# Mutating a minibinder against a bacterial DUF1499 domain-containing protein

Target sequence: MSLFSCAGKRPSDLGVENGRLAACPSSPNCVSSEADDRIHGVPAFRLTTEPNRAWAAARQAVLDLPRTELVVDEPGYLHAECRSALMGFVDDLELHLRPDESRIEVRSASRLGYGDLGVNRRRVEGLRTNLRKLGRVE

Starting binder sequence: NEKEELKELMKELVEEHEELMENGVEFIKENIEEIIELIENPSEESEKEIEQLIKMIIVSLMGAKIVTKIFLEKLKELIKKLIEQ

Folding the sequences together gives this model.
Amino acid sequence: MSLFSCAGKRPSDLGVENGRLAACPSSPNCVSSEADDRIHGVPAFRLTTEPNRAWAAARQAVLDLPRTELVVDEPGYLHAECRSALMGFVDDLELHLRPDESRIEVRSASRLGYGDLGVNRRRVEGLRTNLRKLGRVE
Amino acid sequence: NEKEELKELMKELVEEHEELMENGVEFIKENIEEIIELIENPSEESEKEIEQLIKMIIVSLMGAKIVTKIFLEKLKELIKKLIEQ
């Protein structure tokens, strides 16, 4: 029996459907720029440069996150798995570029239904700070 | 050598647990600040929003308990391996 398996199963319902990222579940271990409630909401990344330039920087910023691997890497959409160092947690990070609206939508969610100790929101805000410093987003 | 690798893994495990707890404390403080603001500046939806924020704090504390249990189980495993060296 594995007492240390906190990874959970890779979700099969992530991605872009009807132009939108998946909704957050009711649990508070998910943040999304497409959510409009206080619990799950974060601002989208508002672009200050040409969309493809901002996308390239955002993609690189995701790759620079600790223990992060791209699962899906498409023009204007990515899904990354962000793993804890030793405890076996996996979070799913998604970015979706909306070039005509000069923004990148973001979703970061833990696979297991426990509280995430604010990790997903901190990750998104860390990405925002990085991209702002590079002059790519507001 | 394996013994030194185990010692380093134990240190890394402690550091990861500490970081998670620090994030959790900051998250709870932010939720409490929002609750206080809603109490001081009420609206028609304040009661519902406060209930949601309280739930987030409770879930965060339950999450911290579970993470600490996982930490202790992994630490025990590493200690056992080190003793067996």

All structures and binding outcomes described here were computed rather than measured.

## Step 1: Leu13Ile/Phe71Lys

Under Leu13Ile/Phe71Lys, predicted binding was far worse than for the parent sequence, the best design so far. Binder Leu13, on helix 1, had rested against target Leu86 and Met87, and Phe71, on helix 2, against Met87. The variant had no reliable bound structure. A charged lysine probably suited this hydrophobic loop poorly, but either mutation could have been responsible.

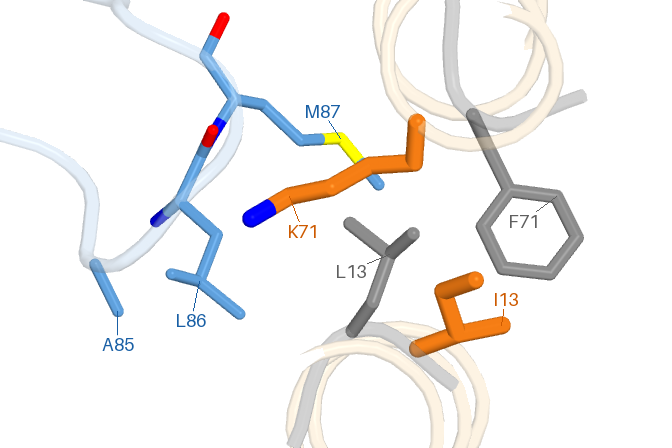
Leu13Ile/Phe71Lys overlaid on the parent pose near target Ala85, Leu86 and Met87, with old side chains gray, new ones orange and target residues blue. Here and below, any dashes link polar atoms that lie close in one sampled model; the description keeps to bonds found in a majority of the models.

## Step 2: Ala64Lys

For Ala64Lys, the prediction was much weaker binding. Binder Ala64, on helix 2, had only grazed target Leu117, and the variant could not be placed with confidence. The site may have lacked room for a long, charged side chain.

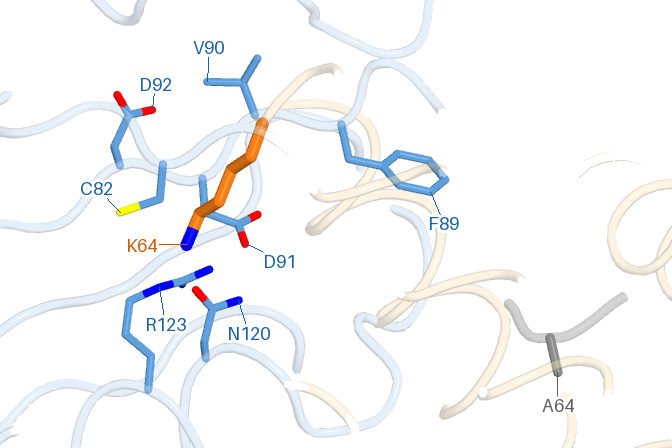
Ala64Lys overlaid on the parent pose, with target Phe89, Asp91 and Asp92.

## Step 3: Glu16Phe

Introducing Glu16Phe greatly loosened the binder's predicted grip. Glu16, on helix 1, had hydrogen-bonded to the backbone of target Ala85, Leu86 and Met87. A phenyl ring cannot replace those bonds, which probably explained why no dependable complex emerged.

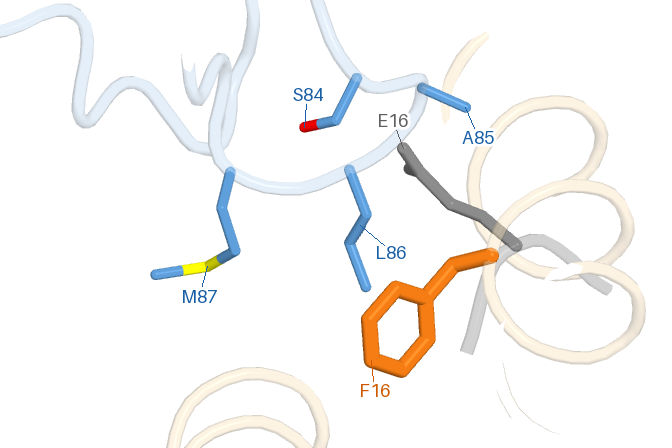
Glu16Phe beside target Ser84, Ala85, Leu86 and Met87.

## Step 4: Lys74Tyr

The Lys74Tyr variant kept about the same predicted affinity and was not retained. Both side chains lay against target Met87 from helix 2, suggesting that a ring could stand in for lysine's hydrocarbon stem. Elsewhere, binder Glu49 added packing against target Arg38, while Val67 lost touch with Met87.

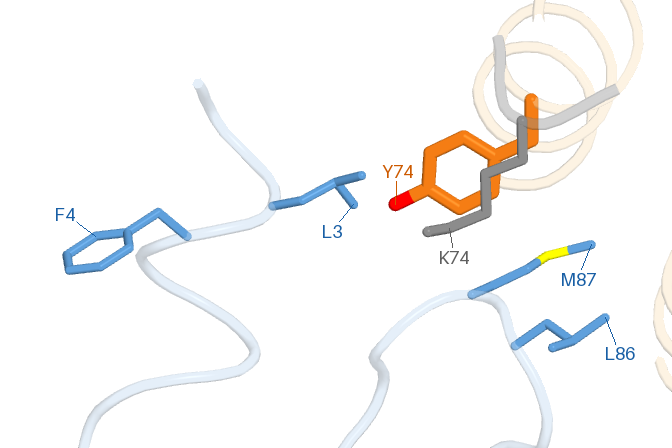
Lys74Tyr with target Leu3, Phe4, Leu86 and Met87.

## Step 5: Leu20Glu/Phe27Tyr

Leu20Glu/Phe27Tyr was flagged for a large predicted loss of affinity. On binder helix 1, Leu20 had brushed target Met87, Phe89, Leu117 and Val119, while Phe27 had covered Leu117 and Gly118. No convincing pose remained. Placing a carboxylate among nonpolar groups was a plausible cause, although the added hydroxyl could also have contributed.

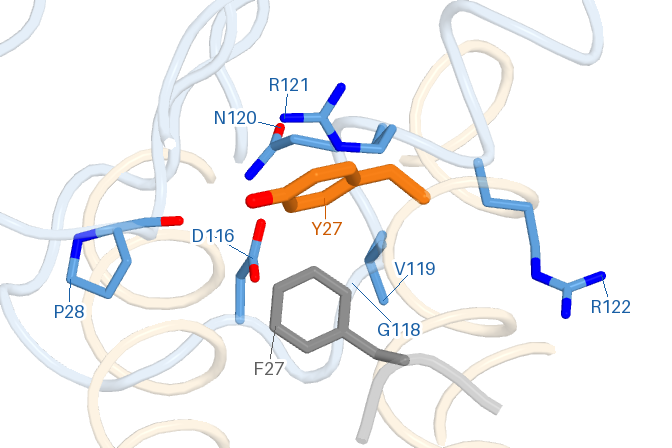
Phe27Tyr overlaid on the parent pose, with target Gly118, Arg121 and Arg122.

## Step 6: His17Ser

The affinity of the His17Ser variant was estimated to be far below that of the parent sequence. Binder His17, on helix 1, had leaned on target Met87, and the variant's placement was uncertain. Serine may have been too small to fill the ring's space.

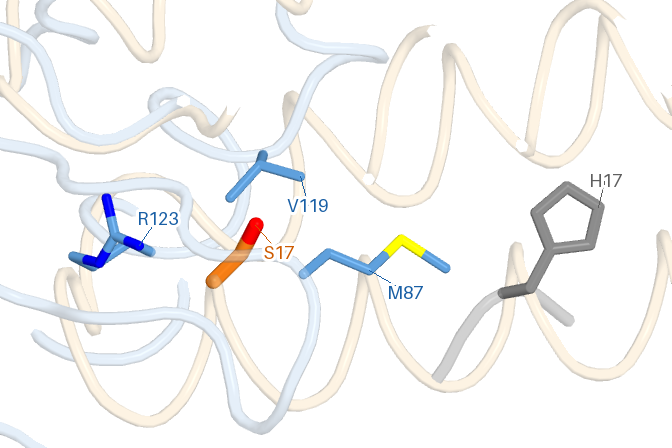
His17Ser overlaid on the parent pose, with target Met87, Val119 and Arg123.

## Step 7: Leu13Val

With Leu13Val, modelled binding was much worse, and no trustworthy pose was found. Valine, like the isoleucine of step 1, branches close to the backbone and is less favorable in helices than leucine. That shape may have fitted target Leu86 and Met87 poorly.

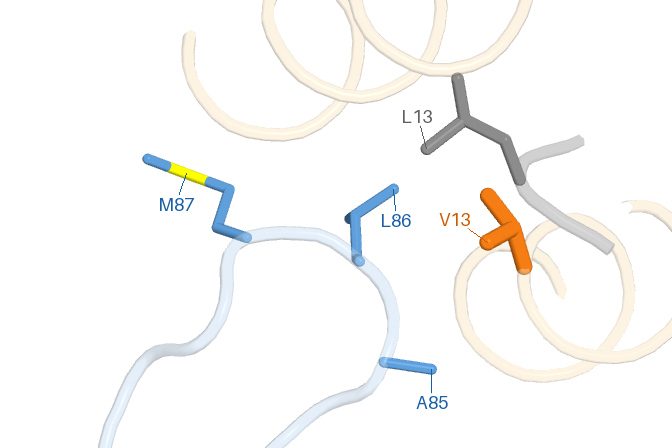
Leu13Val beside target Ala85, Leu86 and Met87.

## Step 8: Leu20Met

For Leu20Met, the prediction was essentially no change. Methionine packed against target Phe89 and Leu117, which leucine had only skimmed, but binder Asn23 lost its hydrogen bond to target Arg122. These effects may have offset each other, and the parent sequence was kept.

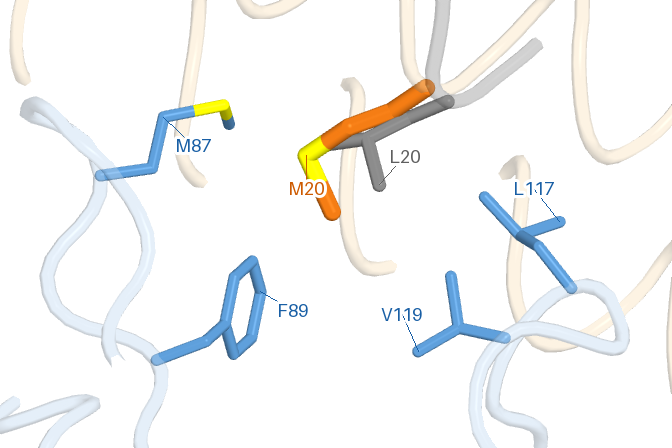
Leu20Met among target Met87, Phe89, Leu117 and Val119.

## Step 9: Glu34Arg/Phe71Tyr

Adding Glu34Arg/Phe71Tyr sharply weakened the predicted hold on the target, leaving no credible complex. Binder Glu34, on helix 1, had formed a salt bridge with target Arg38, so arginine would be expected to turn attraction into repulsion. Tyrosine also added polarity where Phe71 had met target Met87, and the two effects could not be separated.

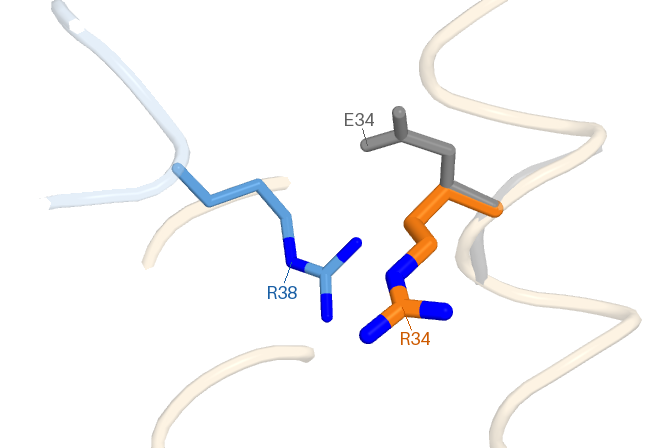
Glu34Arg overlaid on the parent pose, with target Arg38.

## Step 10: Asn23Thr/Asn31Tyr

The Asn23Thr/Asn31Tyr variant gained predicted affinity and became the parent sequence. On helix 1, Thr23 preserved asparagine's hydrogen bond and packing with target Arg122, while neither residue at position 31 made steady target contact. Binder Phe27 gained packing on target Arg121 and Arg122, and His17 and Val67 drew away from Met87. Closer contact with the arginine-bearing helix may have helped, but neither mutation could be credited alone.

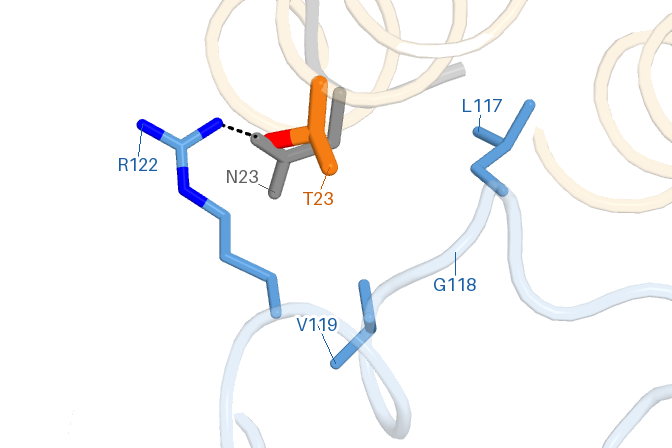
Asn23Thr with target Leu117, Gly118, Val119 and Arg122.

## Step 11: Ser60Glu

Ser60Glu came with a predicted loss of affinity. Serine, on binder helix 2, had scarcely reached target Leu117, whereas glutamate packed against it. The cost of holding a charge beside leucine probably outweighed the extra contact.

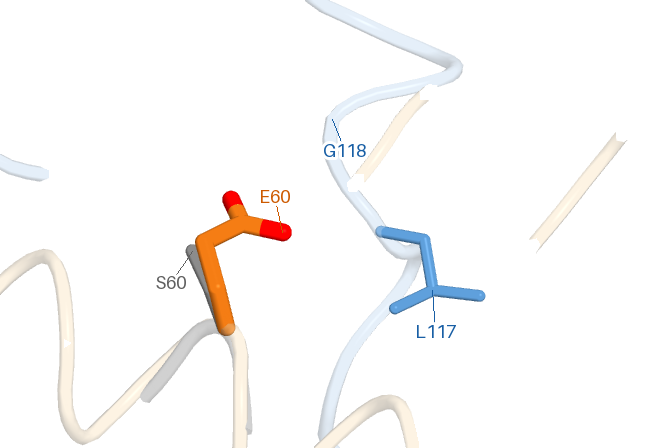
Ser60Glu near target Leu117 and Gly118.

## Step 12: Leu9Met

The estimated affinity of Leu9Met was close to that of the parent sequence, which was kept. Leucine, on binder helix 1, had packed against target Leu86, while methionine only brushed Leu86 and Met1. This contact apparently tolerated some loosening.

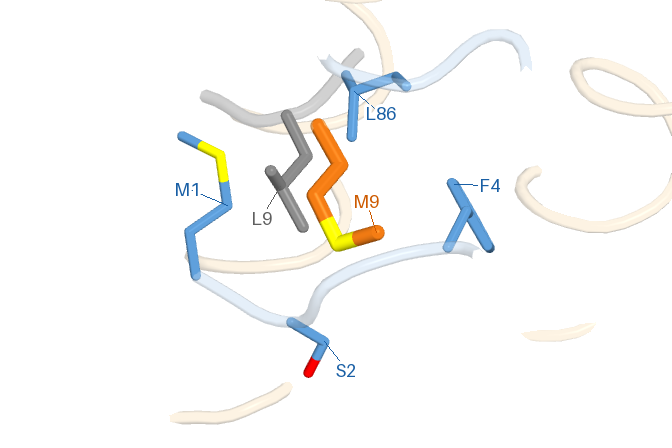
Leu9Met with target Met1, Ser2, Phe4 and Leu86.

## Step 13: Val59Leu/Ile70Val

Under Val59Leu/Ile70Val, computed binding was far poorer, with no well-defined pose. On binder helix 2, Val59 had contacted target Pro28, and Ile70 had bridged Met87 and Phe89. Leucine might have crowded the first site, or the shorter valine might have left a gap at the second.

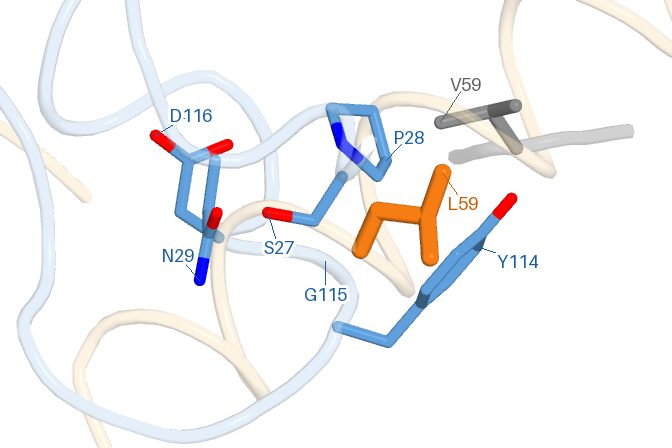
Val59Leu overlaid on the parent pose, with target Pro28, Tyr114 and Gly115.

## Step 14: Met56Phe

Met56Phe was predicted to give weaker binding. Both side chains packed from helix 2 against target Arg38 and Ile39. Binder Gly24 gained a backbone hydrogen bond with target Leu117, but Leu53 lost its contact with Arg38. The rigid ring may have disturbed packing that flexible methionine allowed.

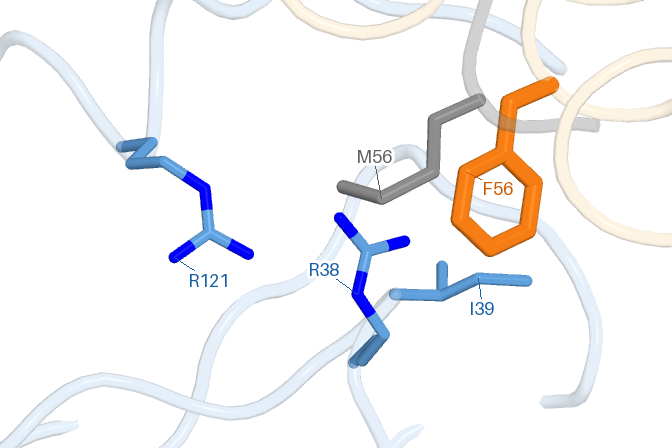
Met56Phe with target Arg38, Ile39 and Arg121.

## Step 15: Glu16Leu

Putting Glu16Leu into the parent sequence greatly loosened its modelled grip and left the pose unresolved. Like phenylalanine in step 3, leucine offered nonpolar surface but could not hydrogen-bond to the backbone of target Ala85, Leu86 and Met87. Together, the results suggested that these bonds anchored the binder.

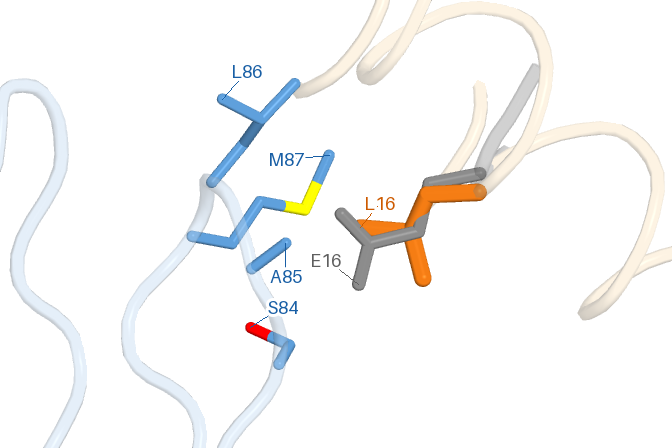
Glu16Leu beside target Ser84, Ala85, Leu86 and Met87.

## Step 16: Thr23Asn/Ile70Val

The Thr23Asn/Ile70Val variant lost much of its predicted affinity and had no reliable pose. Binder Thr23 had hydrogen-bonded to target Arg122, but so had asparagine in the starting design. Ile70Val, shared with step 13, was therefore the stronger suspect, perhaps through poorer packing on target Met87 and Phe89, although it was never tested alone.

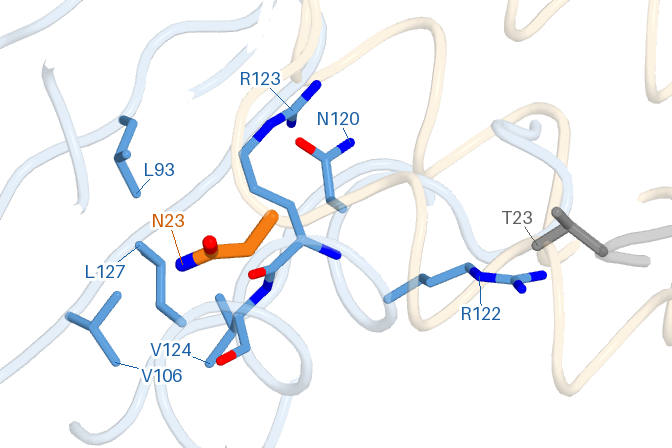
Thr23Asn overlaid on the parent pose, with target Asn120, Arg122 and Arg123.

## Step 17: Gly63Thr

Gly63Thr signalled a large predicted gain in affinity and was carried forward. Glycine, on binder helix 2, had made only glancing contact with target Gly115 and Leu117. Threonine packed against both, probably filling an empty space.

Other contacts shifted as well. Binder Glu16 reached target Ser84, Met56 traded Arg38 for Pro28, Val59 moved from Pro28 to Tyr114, and Val67 left Leu117.

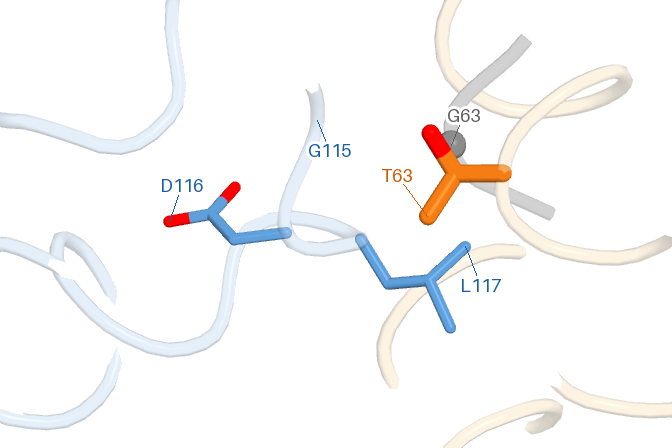
Gly63Thr against target Gly115, Asp116 and Leu117.

## Step 18: Val59Ile

The affinity of Val59Ile was estimated to be about that of the parent sequence, and the mutation was not kept. Isoleucine maintained the contact with target Tyr114 and added Pro28, while binder Glu16 lost Ser84. The extra carbon seemed to be accommodated without net benefit.

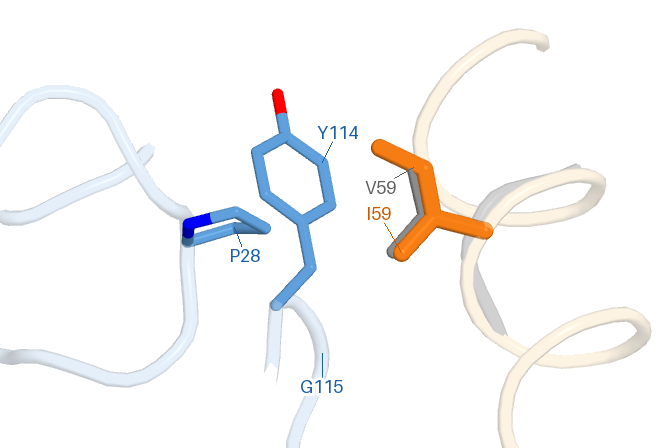
Val59Ile with target Pro28, Tyr114 and Gly115.

## The best design and what the target favored

The best design carried Asn23Thr/Asn31Tyr/Gly63Thr. It had a confidently modelled interface and was predicted to bind far better than the starting design.

Final binder sequence: NEKEELKELMKELVEEHEELMETGVEFIKEYIEEIIELIENPSEESEKEIEQLIKMIIVSLMTAKIVTKIFLEKLKELIKKLIEQ

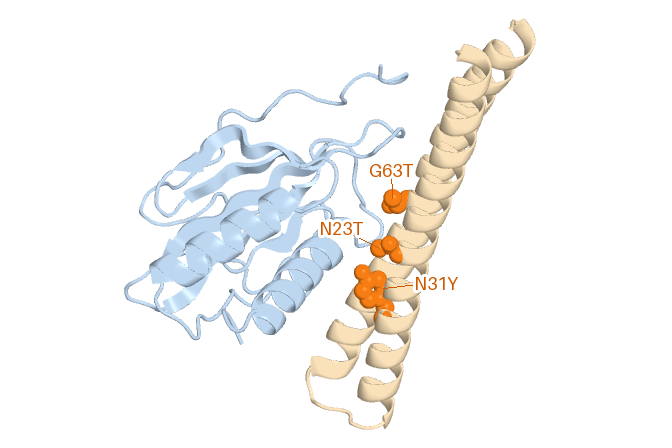
The final complex, with the target pale blue, the binder pale orange and side chains that differ from the start as orange spheres.

At the target loop from Ser84 to Phe89, the predictions favored a hydrogen-bonding glutamate at binder position 16, together with hydrophobic packing from Leu13, Val67, Ile70 and Phe71. His17 was also preferred to serine, although its contact with Met87 did not persist.

Along the target's Tyr114 to Arg122 stretch, they favored a compact threonine at binder position 63, valine or isoleucine at 59, and the pairing of a hydrogen-bonding Thr23 with an aromatic Phe27. Target Arg38 was met by the acidic Glu34 and Glu49, with Leu53 and a flexible Met56 packing nearby. Positions 9, 20 and 74 tolerated alternatives that preserved nonpolar surface.

The predictions argued against nonpolar residues at binder position 16, valine at 13, a ring at 56, and long charged side chains at 60 or 64. Glutamate at 20, arginine at 34, valine at 70 and more polar residues at 71 also looked unfavorable, although each was seen only alongside another mutation.